The target is a gamma-butyrobetaine hydroxylase-like N-terminal domain-containing protein from Magnetococcales: MKLDQTRFGSAHLPTEIRQISAEKVLEITWENGLKSRYSMEALRVFCPCAECRGHTPDQKKLIDGKLDVTLKMIEPVGHYAVRLGFSDDHDSGIYDWEMLFDLDENMETYWKGYEAELQQAGKRRRPSVFAIKVV

The starting design is a 76-residue minibinder: QPPDWRIKFEPDPGTDRRVATLYGPDLSEATAERVAARIRRRFPDADIEVIVEEGEGVAFYLLDRSYVADVLRELQ

Backbone model:
Amino acid sequence: MKLDQTRFGSAHLPTEIRQISAEKVLEITWENGLKSRYSMEALRVFCPCAECRGHTPDQKKLIDGKLDVTLKMIEPVGHYAVRLGFSDDHDSGIYDWEMLFDLDENMETYWKGYEAELQQAGKRRRPSVFAIKVV
Amino acid sequence: QPPDWRIKFEPDPGTDRRVATLYGPDLSEATAERVAARIRRRFPDADIEVIVEEGEGVAFYLLDRSYVADVLRELQ
Repeated sequence: MKLDQTRFGSAHLPTEIRQISAEKVLEITWENGLKSRYSMEALRVFCPCAECRGHTPDQKKLIDGKLDVTLKMIEPVGHYAVRLGFSDDHDSGIYDWEMLFDLDENMETYWKGYEAELQQAGKRRRPSVFAIKVV
Repeated sequence: QPPDWRIKFEPDPGTDRRVATLYGPDLSEATAERVAARIRRRFPDADIEVIVEEGEGVAFYLLDRSYVADVLRELQ
């Protein structure tokens, strides 16, 4: 019987995905019973698409101003991934299960790195309110 | 505010099809049937059913889970 690791090329397979809008969270329940919770901001910030990630690690785009972003769409892709669409109309990222599991497992490290990048660039998580007030 | 939704996957059928059950908050049977009808017209091969589950409410049973996004678009 069974190592799920070889099925569909993934060591981790979801049984349930929930959107929890009050918390701005996506929750994944895995076959082994573990639950991973992702802020919608973190999913947007770490989007793996070519635009956000670039073609090489040194081309990675620093995503800022997404504190309040929400998910508006999810599309299963084969048996190995989901495509996520966000309230800022960004919808090109395909998140495979291994990436999602890694992201949850290592979120503290990745988030600290992101916060350092924001600080160094003089950027913020909070969206700019100046564009609204000028009008 | 986006609707809360929940997708359950069938983790272990031995077929090329991967089924999903899609739950939405406050989904009425009448609304679900209208959405299912629109999906069937656009995608005649979609095997979509509206089901009512005790304790869970109304849901879409999708024999092909690639249609989850289309159902969500019609619910919006």

The site consists mainly of two target segments, Pro14 to Ala22 and Thr70 to His79. The binder's first strand pairs with the former through backbone hydrogen bonds, while its second helix lies against the latter. All structures here, and all changes in affinity, are estimated by computation rather than measured.

Step 1, Lys8Tyr, replaces a lysine in the binder's first strand that rests against target Glu16. Predicted affinity is lower, and no reliable bound arrangement emerges. A positive charge may suit this acidic neighbor better than an aromatic ring does.

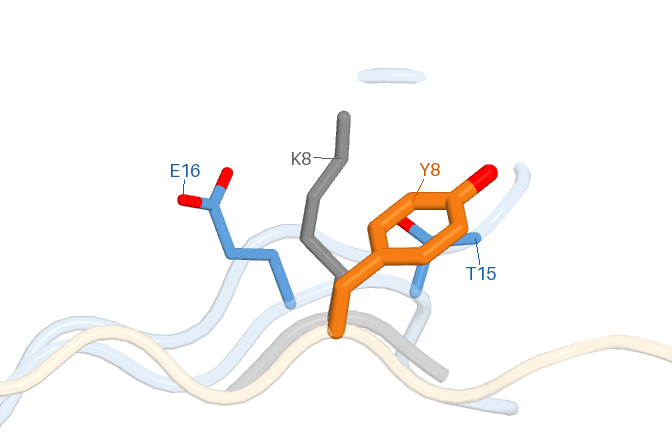
Lys8Tyr near target Thr15 and Glu16, with the old side chain gray, the new one orange and target residues blue. Each close-up shows one of several predicted models, with close polar atoms joined by dashes; only those that persist from model to model count as bonds in the text.

Step 2, Asp4Pro, alters a binder loop residue that touches target Ser21 and hydrogen-bonds to its backbone and side chain. The predicted loss is large, and the binder cannot be placed with confidence. Proline's inability to reproduce the carboxylate's hydrogen bonds is a likely cause.

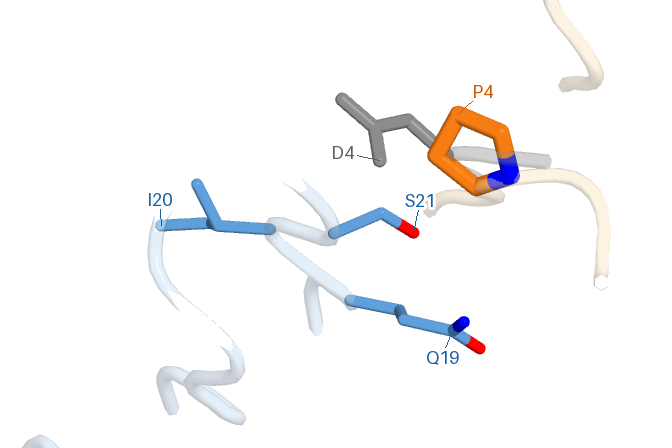
Asp4Pro beside target Gln19, Ile20 and Ser21.

In step 3, Phe9Val shrinks a first-strand residue that contacts target Pro14, Thr15 and Ile17 and pairs with the Thr15 backbone. The variant is predicted to bind much worse. Its position is uncertain, but valine probably cannot cover the surface that the ring spans.

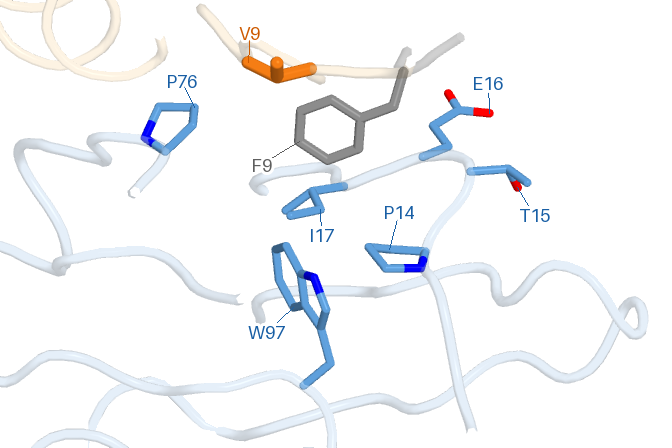
Phe9Val overlaid on the earlier pose, among target residues including Pro14, Ile17 and Trp97.

Step 4, Phe9Asp, puts a carboxylate where that ring meets target Pro14 and Ile17. The calculation strongly disfavors it and yields no dependable complex. As with valine, lost nonpolar contact is plausible, perhaps compounded by burial of a charge.

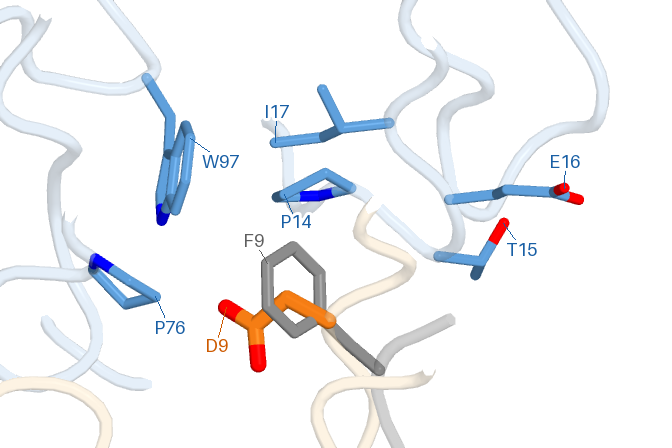
Phe9Asp overlaid on the earlier pose, near target Pro14, Ile17, Pro76 and Trp97.

Step 5, Asp4Leu, exchanges the aspartate bonded to target Ser21 for a hydrophobic residue of similar size. Predicted affinity is much lower, with the binding geometry unresolved. Together with proline, this suggests that the polar side chain matters.

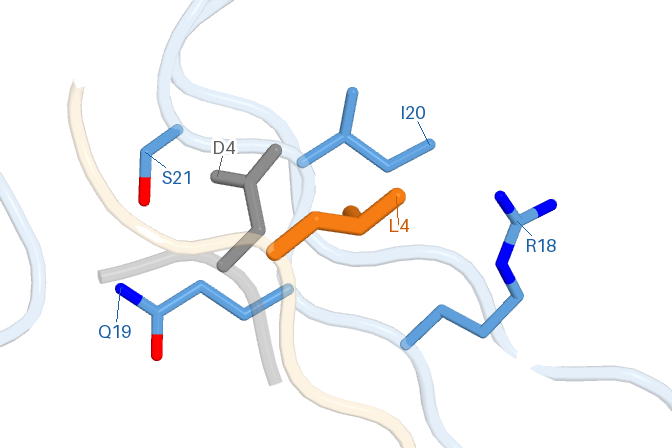
Asp4Leu alongside target Arg18 to Ser21.

In step 6, Gln76Glu changes the binder's C-terminal residue, which hydrogen-bonds to the backbone of target Lys72. The predicted effect is strongly negative, and new contacts cannot be assigned. Glutamate lacks the amide's hydrogen-bond donor and adds charge beside the terminal carboxylate; either could be responsible.

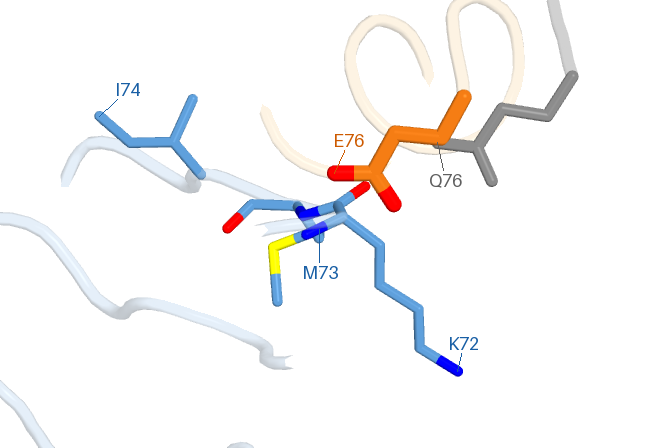
Gln76Glu superimposed on the earlier pose, with target Lys72, Met73 and Ile74.

Step 7, Trp5Asn, replaces a first-strand tryptophan that hydrogen-bonds to target Gln19 and lies against Gln19, Leu26 and Ile74. The result is a predicted loss, without a well-defined complex. Asparagine is probably too small for this largely hydrophobic patch. The starting design remains the best design so far.

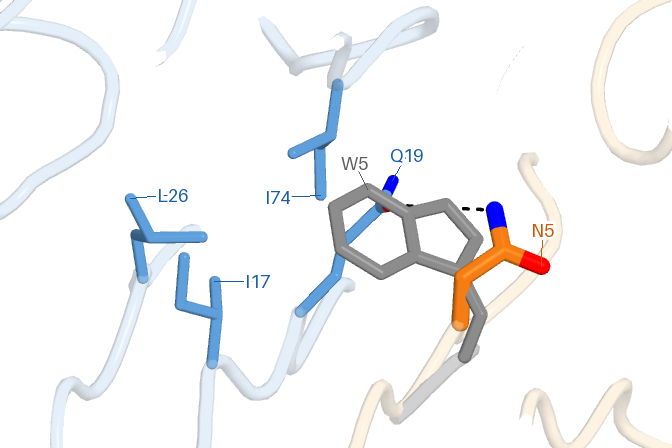
Trp5Asn facing target Ile17, Gln19, Leu26 and Ile74.

Step 8, Arg73Ala, truncates an arginine in the binder's second helix that sits close to the like-charged target Arg83. Predicted affinity is much higher, and the edit is carried forward. Ala73 makes no persistent target contact. Binder Trp5 gains contacts with target Arg18 and Leu71 but loses its side-chain hydrogen bond to Gln19, and binder Phe9 no longer rests on target Thr15. Relief of charge repulsion, or simply removal of bulk, may let the binder seat better.

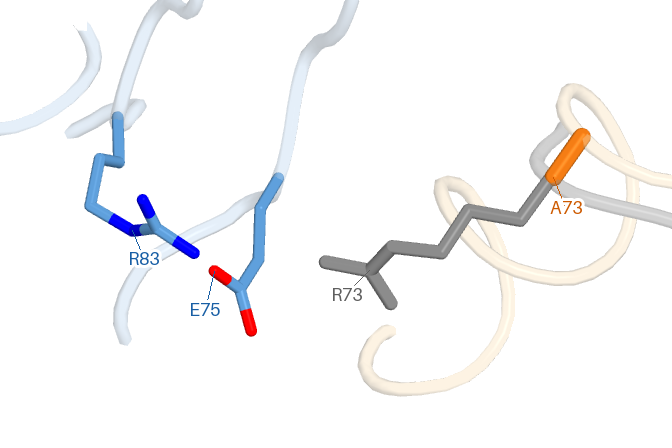
Arg73Ala opposite target Glu75 and Arg83.

In step 9, Trp5Leu removes the indole that now touches target Ile17, Arg18, Gln19, Leu26, Leu71 and Ile74. This variant is predicted to bind worse than the best design so far. Leu5 retains only the backbone pairing with Gln19. Binder Asp4 gains contact with target Ile20 and Ser21, but binder Pro2 and Pro3 lose their backbone hydrogen bonds, Ile7 leaves target Ile74, and Arg6 approaches the positive target Arg18. The large ring appears to position its neighbors as well as fill the patch.

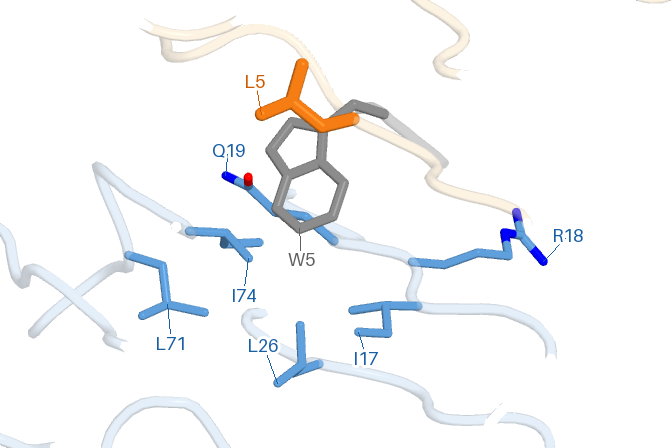
Trp5Leu among target Ile17 to Gln19, Leu26, Leu71 and Ile74.

Step 10, Glu54Pro, changes a binder loop residue with no lasting target contact. The calculation favors the edit, which joins Arg73Ala in the best design so far. Pro54 also stays clear of the target, so contacts do not explain the predicted gain; a stiffer loop is one possibility.

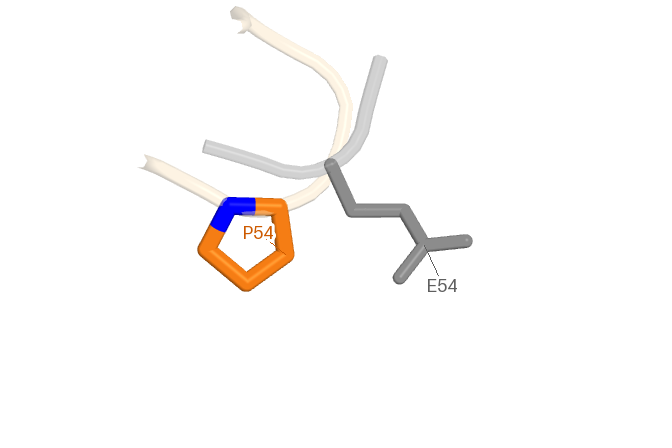
Glu54Pro, with no target residue near enough to be drawn.

Step 11, Ala73Arg, restores arginine where alanine makes no regular contact with the target. A large predicted loss follows. Arg73 now forms a salt bridge with target Glu75, and binder Asp4 gains contact with target Gln19 and Ser21. However, binder Pro2 loses its bond to Ser21, and Trp5 parts from target Ile17 and Arg18. Repulsion from target Arg83 is not evident here, so disturbed seating is the inference that better fits both steps at this position.

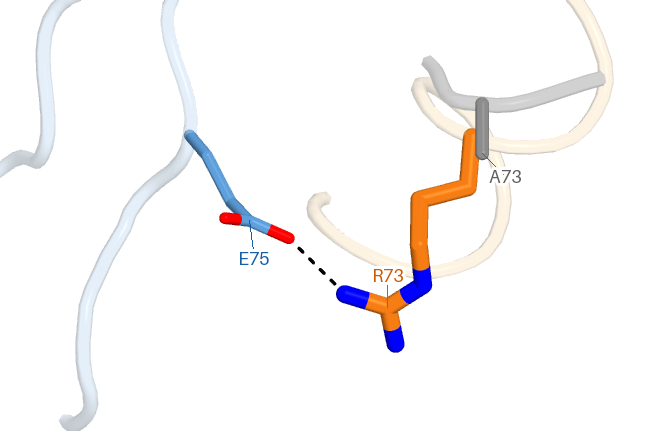
Ala73Arg and target Glu75, with the earlier binder overlaid on the new pose.

In step 12, Lys8Leu makes the side chain lying against target Glu16 purely aliphatic. Predicted affinity is far lower, and the binder's placement is unreliable. As with tyrosine, nonpolar bulk seems a poor substitute for a flexible, positive side chain.

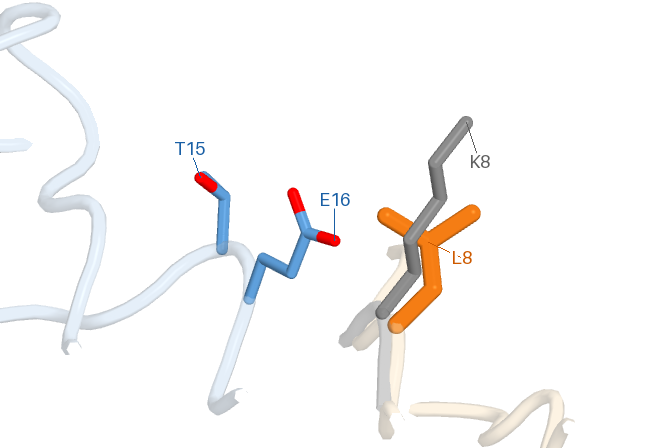
Lys8Leu next to target Thr15 and Glu16.

Step 13 repeats Trp5Leu with Pro54 present, again removing the ring from the patch around target Leu26, Leu71 and Ile74. The predicted effect is strongly negative. Leu5 keeps its backbone pairing and reaches Ile74, while binder Leu72 and Gln76 gain contacts with target Pro76 and Met73, respectively. Yet binder Pro2, Pro3 and Ile7 lose the same contacts as in step 9, and Arg6 again nears target Arg18. The added contacts apparently cannot replace the indole's broad coverage.

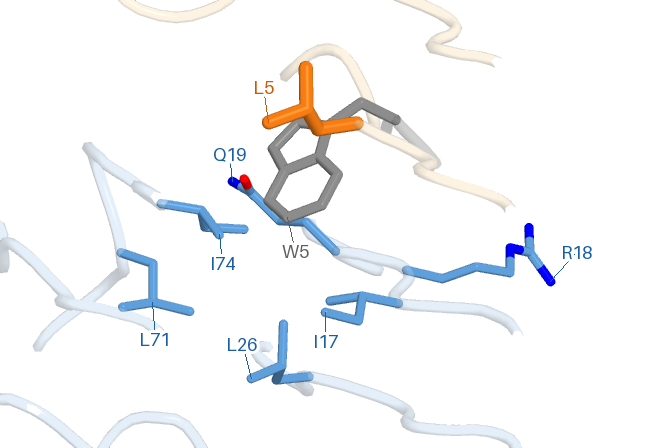
Trp5Leu with target Ile17, Arg18, Gln19, Leu26, Leu71 and Ile74.

Step 14, Leu72Gln, alters a second-helix leucine that only grazes target Ile74. The design is predicted to bind much worse and has no trustworthy docked arrangement. So slight a contact does not explain this; the leucine may instead support the binder's own hydrophobic packing.

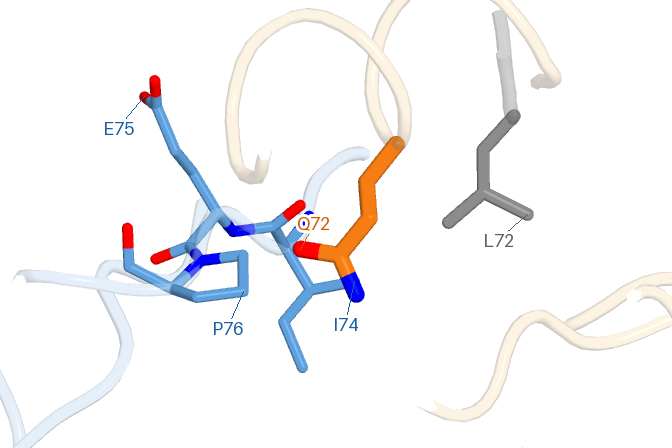
Leu72Gln overlaid on the earlier pose, beside target Ile74, Glu75 and Pro76.

In step 15, Asp4Met substitutes a longer, flexible side chain for the aspartate hydrogen-bonded to target Ser21. The edit is heavily disfavored by the calculation, leaving the interface undefined. Like proline and leucine, methionine lacks the carboxylate, which again points to the Ser21 bonds.

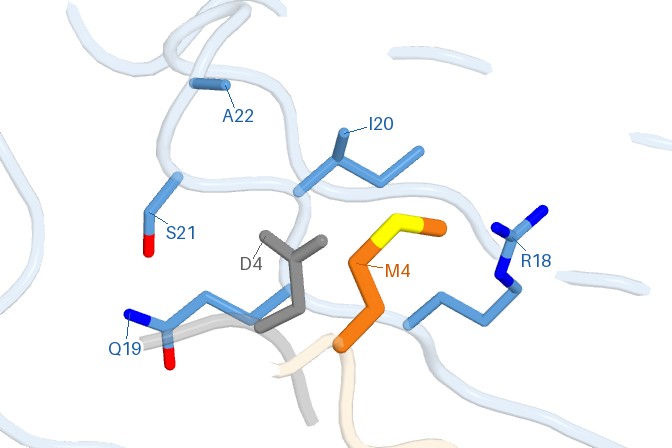
Asp4Met alongside target Arg18 to Ala22.

Step 16 revisits Lys8Tyr on the best design so far, where the lysine still touches target Glu16. This time the predicted loss is large, again with no settled binding mode. Every replacement tried here removes the positive charge, a plausible common cause, although no salt bridge is modelled for the lysine.

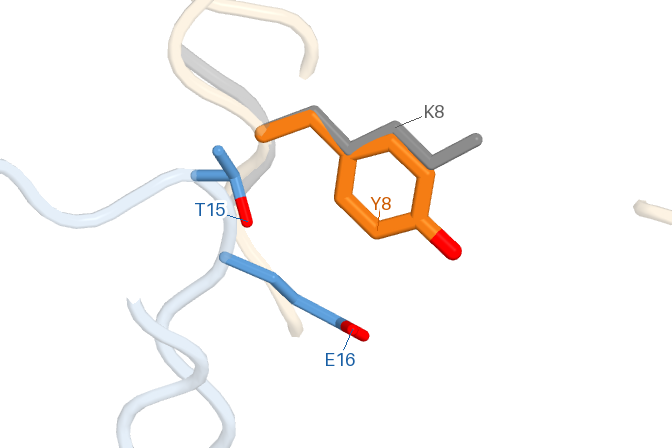
Lys8Tyr beside target Thr15 and Glu16.

Step 17, Gln1His, changes the binder's N-terminal residue, which leans on target Ser21. Predicted affinity is much lower. His1 holds no consistent target contact, perhaps because its ring is less adaptable, though that alone hardly accounts for the size of the effect.

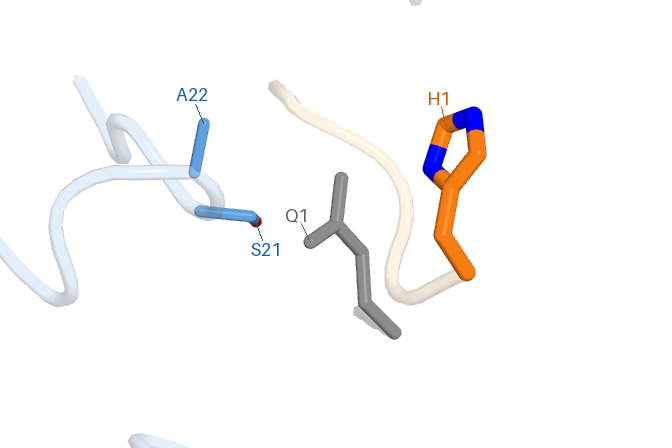
Gln1His near target Ser21 and Ala22.

In step 18, Arg6Met replaces a first-strand arginine lying against target Arg18. The variant is predicted to bind far worse. Met6 touches both target Glu16 and Arg18, while binder Lys8 loses its contact with Glu16. Arg6 forms a salt bridge with Glu16 in the starting design, so positive charge near that glutamate may matter more than added nonpolar contact.

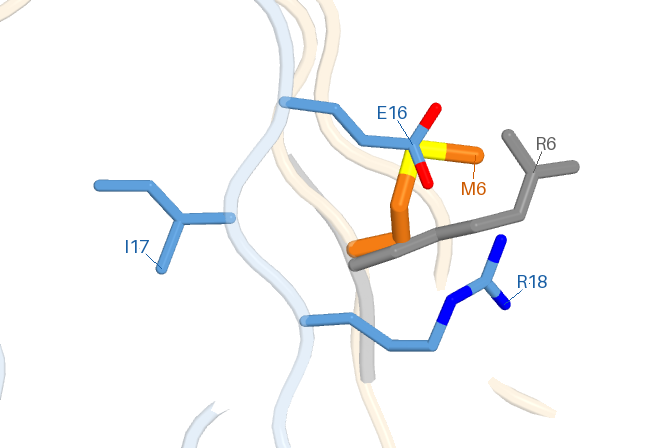
Arg6Met across from target Glu16, Ile17 and Arg18.

The best design overall carries Arg73Ala and Glu54Pro and is predicted to bind far better than the start, with a confidently modelled interface: QPPDWRIKFEPDPGTDRRVATLYGPDLSEATAERVAARIRRRFPDADIEVIVEPGEGVAFYLLDRSYVADVLAELQ

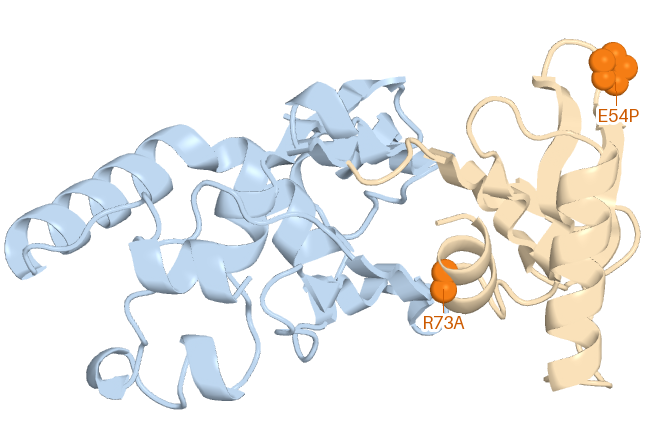
The final complex, with the target pale blue, the binder pale orange and the Glu54Pro and Arg73Ala side chains as orange spheres.

Against this target, the predictions favor a binder strand that pairs with the backbone of target Thr15, Ile17 and Gln19 and presents large hydrophobic side chains on one face. Binder Trp5 covers the patch around target Leu26, Leu71 and Ile74, Ile7 also meets Ile74, and Phe9 sits among target Pro14, Ile17, Pro76 and Trp97. On the other face, the positive binder residues Arg6 and Lys8 are preferred near target Glu16. Polar residues are favored at the ends, with binder Gln1 and Asp4 at target Ser21 and glutamine over glutamate at binder position 76. Binder Arg18, Arg65, Val68 and Ala69 add contacts around target Met73, Pro76 and His79, but their preferences are untested.

The calculations also favor a hydrophobic Leu72, a small neutral residue at binder position 73 and proline at 54, although these have little or no target contact. They disfavor shrinking the aromatic residues at 5 and 9, making position 4 nonpolar, removing the charge at 6 or 8, and placing arginine at 73, even when it forms a salt bridge.